# Fitting a minibinder to ribosomal protein S7

A tyrosine stands out on one helix of the target, 30S ribosomal protein S7 from Eustigmatophyceae, in a site that mixes hydrophobic and charged side chains. The binder is a helical minibinder of 88 residues. All structures and binding outcomes here are computed predictions, not laboratory measurements.

Target sequence: MKNCKKKAQYLTRKFINHLMLDGKKQKAEKIFVESLNLIYEKEKKDCLTVFFRALENSKPLVEIRSIRRGGATYQVPIPIHENRSLSLAIKWLINAARKKGSFTAFNLSITLLKASKNQGDCIKKREAIHKVALKNRSFVHFRRF

Starting binder: HISVMEAVDLADRKLDRIKAGVRRAGSLDNLERIVEEEVRGADPLTVLYMILITKEAGDELSLSMYRVLRRVLPRVRRESARRARRRR

Co-folded model of the target and the binder:
Amino acid sequence: MKNCKKKAQYLTRKFINHLMLDGKKQKAEKIFVESLNLIYEKEKKDCLTVFFRALENSKPLVEIRSIRRGGATYQVPIPIHENRSLSLAIKWLINAARKKGSFTAFNLSITLLKASKNQGDCIKKREAIHKVALKNRSFVHFRRF
Amino acid sequence: HISVMEAVDLADRKLDRIKAGVRRAGSLDNLERIVEEEVRGADPLTVLYMILITKEAGDELSLSMYRVLRRVLPRVRRESARRARRRR
């Protein structure tokens, strides 16, 4: 299907761009390929499914915005679009891998494997945000344009 | 040596060529030969993306290609490793 082909290209490009530091695209690509090879040792021929499942599992449906009303500040749930949801997931996965000490392809591979199984820091962050959103669902009408 | 995005773009084109070859043949009888010729000398990453795309597409032709691609991937990896050793 045409959408499957374009999705693979888009997600890969977006991930590499977020992984890149100081314009060093080749270094980011090397880290990406090395992390896939490490995942391959466990998942074999379906290692890219791990990568794509990790992205999907890490995507939040909402974010929380602080809005002032009558001198008080409220945490208001805001639905987010697919593109921003994906950007947040990618950012969280890369940041989680970087927080494990020195950033390596090994750390990225572990982070992706855990997220693909609905485990790890990125999943916990997503679920915490959704929990806050549920608690504050009555404040949704405080949104402003 | 090709970039990640070149490998991904090649996967797309190779899948289109395989589909065209099957249409010209009018059957799946030559699918394995067509796939093997198309992935000869390919980067293993390209073949991994071909596997992903065919799995996700899910139609009968794509799933037939998926099964063949999974069978040939180990050979593609071995040949790639041999090429890397010769360049040293």

Each step makes one mutation in the incumbent, the best design so far, and is judged against it.

## Helices 3 and 4

Step 1. Binder Leu63 has no steady contact with the target. Is the leucine 63 to glutamine variant worth synthesizing for tighter binding?

Result: Likely so; predicted binding improves, and this becomes the incumbent. Gln63 makes no steady contact either, although binder Lys55 gains a hydrogen bond to target Thr49. No direct contact explains the gain.

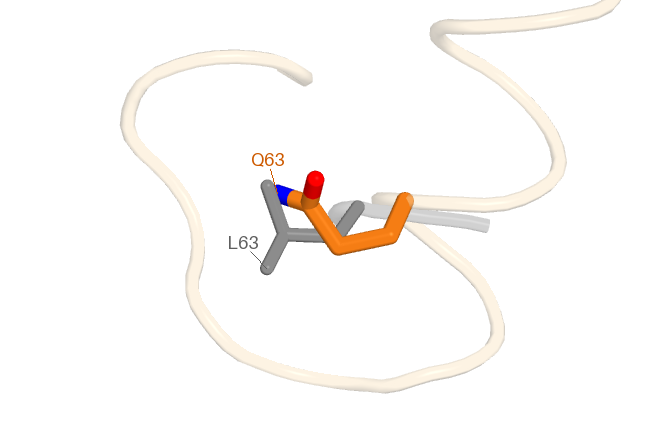
Leucine 63 to glutamine, old side chain gray and new orange; target residues, blue in close-ups, are too distant to appear. Only one of the repeated predictions is pictured each time, with dashes for its possible hydrogen bonds; the discussion ignores those that don't recur across predictions.

Step 2. Binder Leu48 rests against target Cys47 and Leu48. Does leucine 48 to phenylalanine hurt binding?

Result: Yes, predicted binding suffers badly, and the incumbent stays. The variant cannot be placed reliably on the target, so contacts offer no explanation.

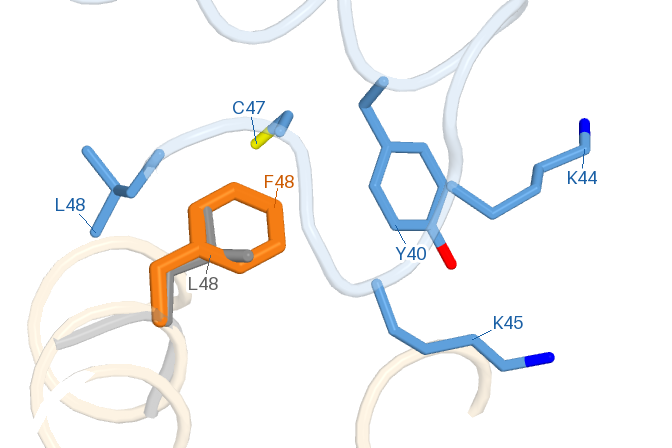
Leucine 48 to phenylalanine, overlaid on the earlier pose, with target Tyr40, Cys47 and Leu48.

Step 3. Binder Leu52 touches target Leu48 and Phe52. Does the leucine 52 to tyrosine variant hold on more tightly?

Result: Seemingly yes; its modelled grip tightens, and it becomes the incumbent. Tyr52 keeps both contacts and adds target Thr49. The broader ring probably covers this largely hydrophobic patch more fully.

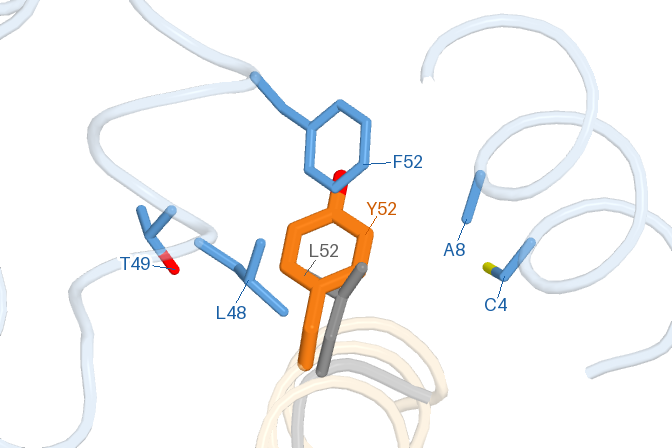
Leucine 52 to tyrosine, with target Leu48, Thr49 and Phe52.

Step 4. Binder Arg70 lies against target Lys45. Does arginine 70 to glutamate raise, lower or preserve binding?

Result: It preserves predicted binding and is not kept. Glu70 still touches that lysine, and binder Asp12 gains a hydrogen bond to target Gln9. Opposite charges attract, but no salt bridge forms, perhaps explaining the indifference.

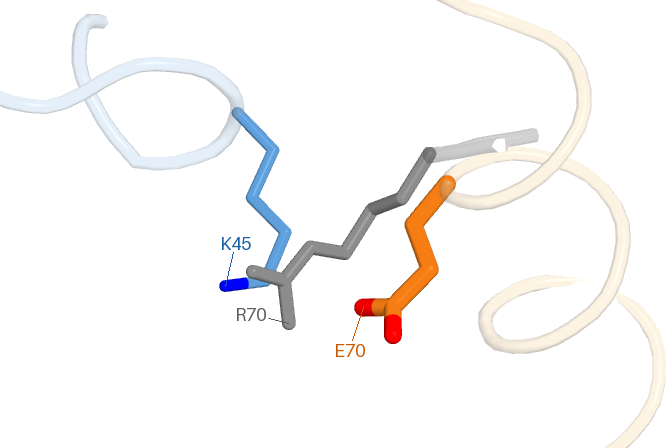
Arginine 70 to glutamate, with target Lys45.

Step 5. Binder Glu56 touches target Cys4. How does binding shift, if at all, with glutamate 56 to methionine?

Result: Computed binding hardly shifts, so Glu56 stays. Met56 meets the same cysteine, suggesting that a greasier side chain adds little here. Elsewhere, binder Arg70 sits near the like charge of target Lys45.

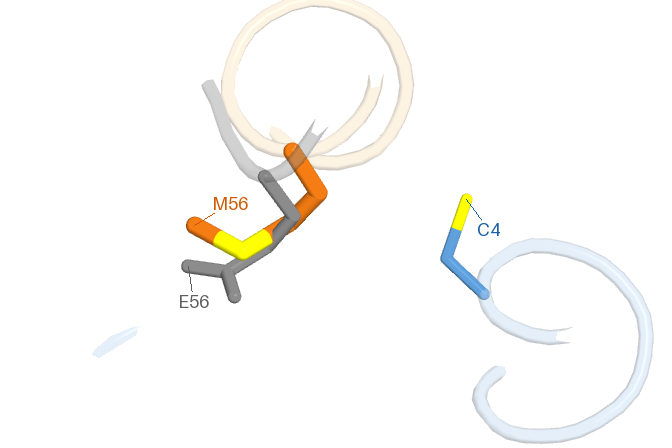
Glutamate 56 to methionine, with target Cys4.

## Around target Thr12 and Phe32

Step 6. Binder Tyr49 contacts target Ala8, Thr12, Leu48 and Phe52, and hydrogen-bonds to that threonine. Is tyrosine 49 to isoleucine worth making for tighter binding?

Result: No, it is predicted to bind far worse and is dropped. No trustworthy bound arrangement emerges. Isoleucine is hydrophobic but lacks tyrosine's reach and hydroxyl, which may both matter.

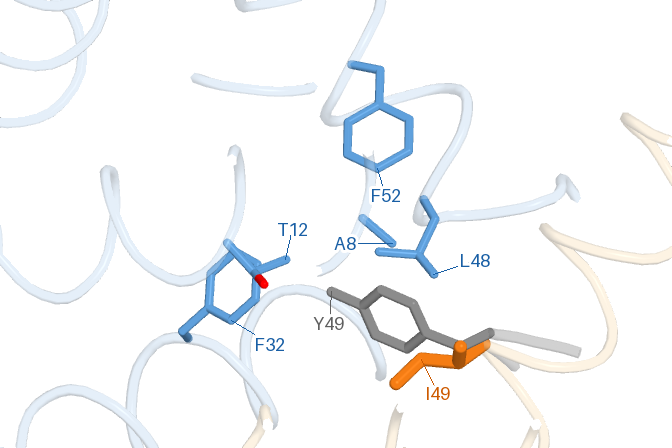
Tyrosine 49 to isoleucine, with target Ala8, Thr12, Leu48 and Phe52.

Step 7. Binder Tyr49 thus still spans target Ala8, Thr12, Leu48 and Phe52. Before tyrosine 49 to histidine goes on the order sheet, does it hurt binding?

Result: Yes, modelled binding suffers greatly, and Tyr49 stays. His49 touches only target Leu48. Its ring, though aromatic and polar, appears too short to reach the threonine.

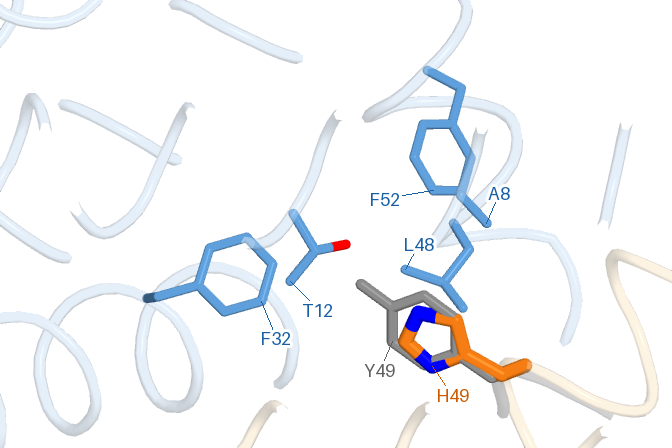
Tyrosine 49 to histidine, with target Ala8, Thr12, Leu48 and Phe52.

Step 8. On helix 1, binder Val4 nestles against target Ile16, Glu29 and Phe32, with a backbone hydrogen bond to the glutamate. Does the valine 4 to histidine variant grip more tightly?

Result: Seemingly not; its predicted grip loosens sharply, and Val4 stays. His4 adds target Thr12 and Val33, and binder Leu45 also reaches Val33. However, the backbone bond disappears, and binder Tyr49 loses its packing against target Ala8, Thr12 and Phe52. The larger, polar ring probably disturbs the fit nearby.

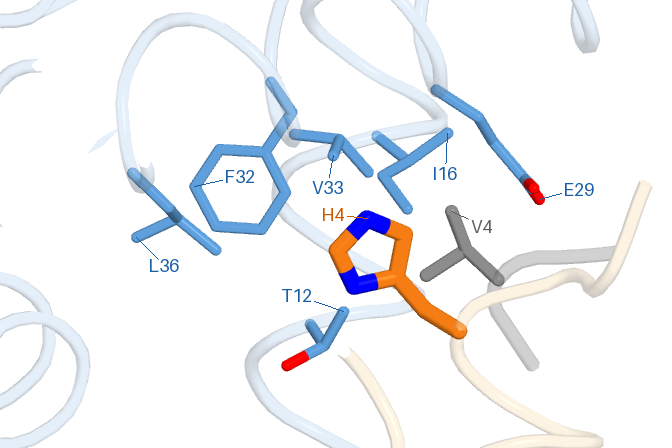
Valine 4 to histidine, with target Thr12, Ile16, Glu29, Phe32 and Val33.

## Along the target's first helix

Step 9. Binder Glu56 still leans on target Cys4. Does glutamate 56 to aspartate raise, lower or preserve binding?

Result: It preserves computed binding, and the incumbent stands. The shorter Asp56 has no steady target partner, suggesting that the cysteine contact contributes little.

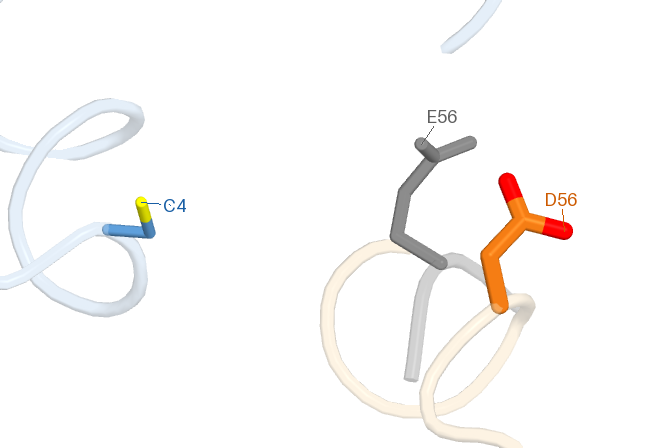
Glutamate 56 to aspartate, with target Cys4.

Step 10. Binder Asp9 hydrogen-bonds to target Gln9. How does binding shift, if at all, with aspartate 9 to asparagine?

Result: No real shift is predicted, and Asp9 stays. Asn9 bonds to the same glutamine, an interaction that apparently needs no charge.

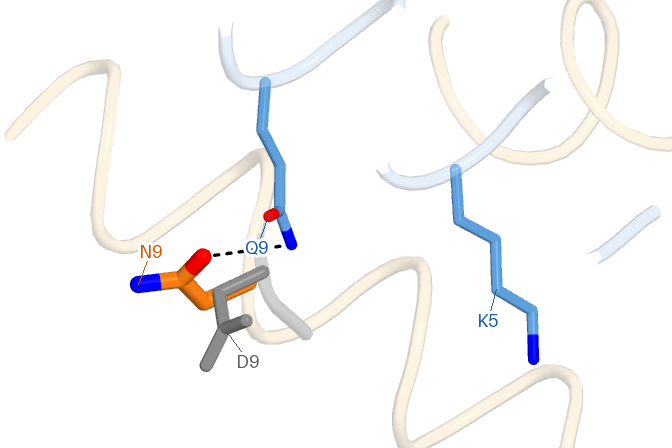
Aspartate 9 to asparagine, with target Lys5 and Gln9.

## From target Tyr40 to Phe52

Step 11. Binder Tyr52 covers target Leu48, Thr49 and Phe52. Is tyrosine 52 to serine worth synthesizing for tighter binding?

Result: No, it is expected to bind worse, so Tyr52 stays. Ser52 reaches only target Leu48. Binder Tyr49 loses target Phe52 and binder Val4 loses its backbone bond, though binder Asp12 gains a hydrogen bond to target Gln9. A hydroxyl seems a poor substitute for the ring's surface.

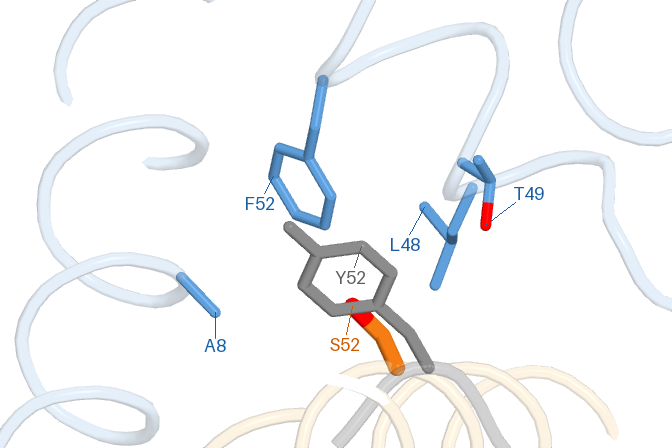
Tyrosine 52 to serine, with target Leu48, Thr49 and Phe52.

Step 12. In the incumbent, binder Leu48 touches only target Cys47. Does leucine 48 to phenylalanine hurt binding?

Result: No, it is predicted to help, and the variant becomes the incumbent. Phe48 contacts target Leu36, Asn37, Tyr40, Cys47 and Leu48. Among other shifts, binder Asp12 gains a salt bridge to target Lys2, while binder Tyr49 loses target Phe52. Only binder Tyr52 distinguishes this variant from that of step 2, so it may seat the helix in a way that lets phenylalanine fit.

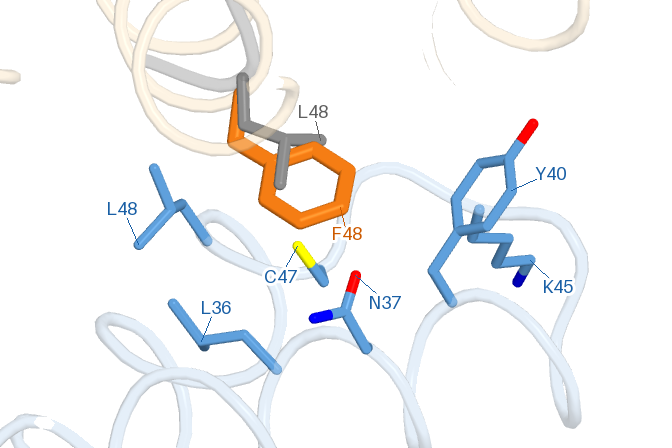
Leucine 48 to phenylalanine, with target Leu36, Asn37, Tyr40, Cys47 and Leu48.

Step 13. On helix 4, binder Pro74 just grazes target Tyr40. Does the proline 74 to methionine variant hold on more tightly?

Result: Seemingly not; its modelled grip loosens, and Pro74 stays. Met74 also only brushes the tyrosine, but helix 1 contacts rearrange, with binder Val4 trading target Glu29 and Phe32 for Thr12. Local contacts do not explain this; proline may influence the binder's shape.

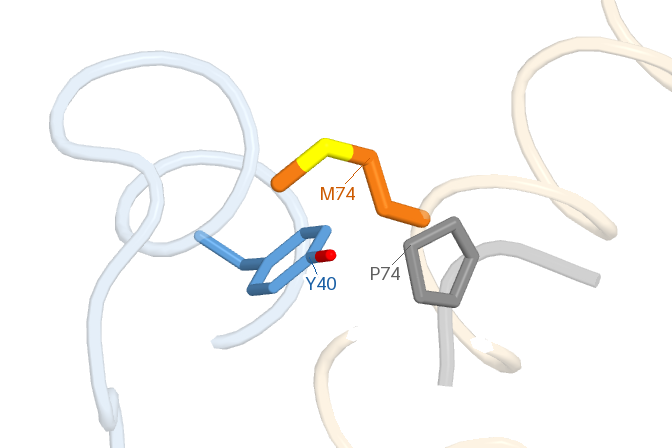
Proline 74 to methionine, with target Tyr40.

Step 14. Binder Tyr66 touches and hydrogen-bonds to target Asp46, in a loop. Does tyrosine 66 to isoleucine raise, lower or preserve binding?

Result: It preserves predicted binding and is not carried forward. Ile66 makes no steady contact, and binder Leu15 leaves target Met1. These loop contacts appear dispensable.

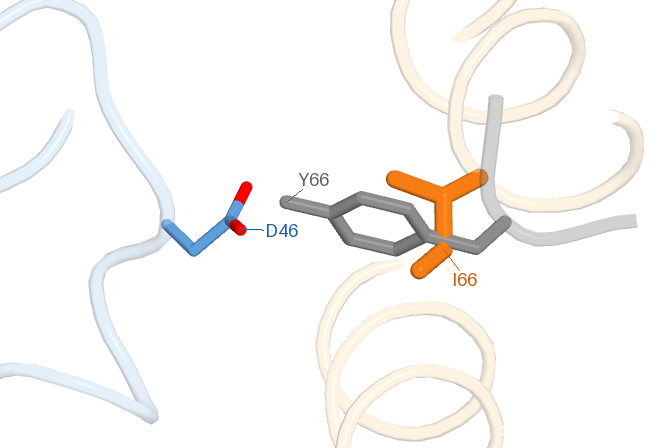
Tyrosine 66 to isoleucine, with target Asp46.

## Across binder helices 1 and 3

Step 15. Binder Tyr49 now contacts target Ala8, Thr12 and Leu48, retaining its hydrogen bond. How does binding shift, if at all, with tyrosine 49 to glutamine?

Result: Computed binding shifts steeply downward, and Tyr49 stays. Gln49 touches only target Leu48, and helix 1 contacts reshuffle. Like isoleucine and histidine, glutamine apparently cannot supply tyrosine's combination of packing and a far-reaching hydrogen bond.

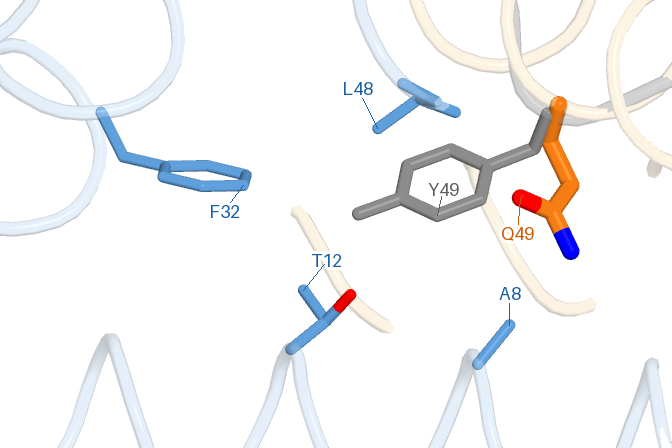
Tyrosine 49 to glutamine, with target Ala8, Thr12 and Leu48.

Step 16. Binder Asp9 now forms a salt bridge with target Lys5 besides bonding to target Gln9. Is aspartate 9 to asparagine worth making for tighter binding?

Result: Probably not; predicted binding looks unchanged, and Asp9 stays. Asn9 hydrogen-bonds to both partners, plausibly offsetting the lost salt bridge.

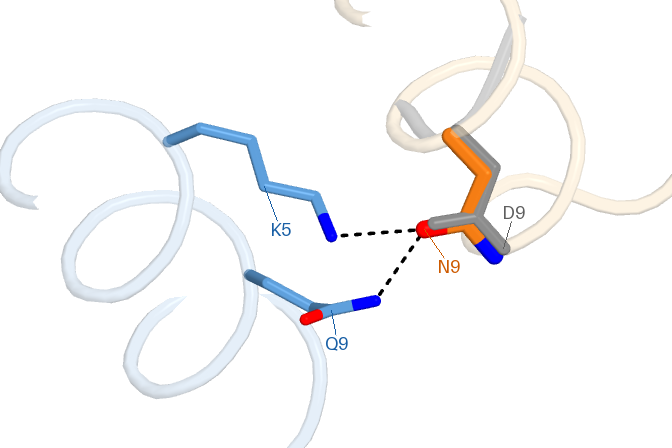
Aspartate 9 to asparagine, with target Lys5 and Gln9.

Step 17. Binder Phe48 sits among target Leu36, Asn37, Tyr40, Cys47 and Leu48. Before phenylalanine 48 to valine is ordered, does it hurt binding?

Result: Yes, predicted binding suffers severely, and Phe48 stays. Val48 retains only target Cys47 and Leu48, and helix 1 loses contacts with target Lys2 and Lys5. Valine is probably too small to span the patch.

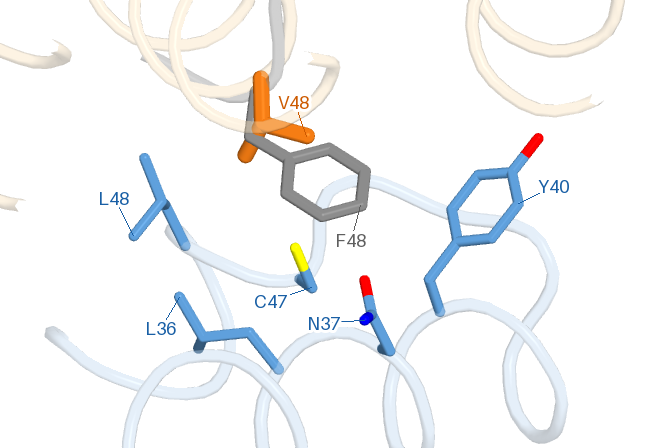
Phenylalanine 48 to valine, with target Leu36, Asn37, Tyr40, Cys47 and Leu48.

## The whole interface

The best design is the incumbent from step 12, combining leucine 63 to glutamine, leucine 52 to tyrosine and leucine 48 to phenylalanine. It is predicted to bind far better than the start, with a confidently modelled interface.

Final binder: HISVMEAVDLADRKLDRIKAGVRRAGSLDNLERIVEEEVRGADPLTVFYMIYITKEAGDELSQSMYRVLRRVLPRVRRESARRARRRR

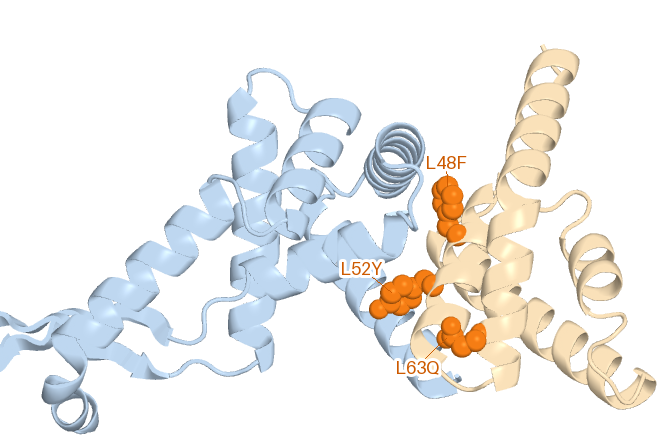
The final complex, target pale blue and binder pale orange, with side chains that differ from the start as orange spheres.

The predictions favor three aromatic residues on binder helix 3. Tyrosine at 49 packs against and hydrogen-bonds to target Thr12, while tyrosine at 52 covers target Leu48, Thr49 and Phe52. Phenylalanine at 48 reaches target Leu36 and Tyr40, but is favored only with binder Tyr52 in place. They also favor compact, hydrophobic valine at binder position 4 and, for less clear reasons, glutamine at 63 and proline at 74.

Binder positions 9, 56, 66 and 70 tolerate the substitutions tried without predicted gain. The changes to avoid, by these predictions, are replacing binder Tyr49, putting small side chains at 48 or 52, and crowding position 4 with a polar ring.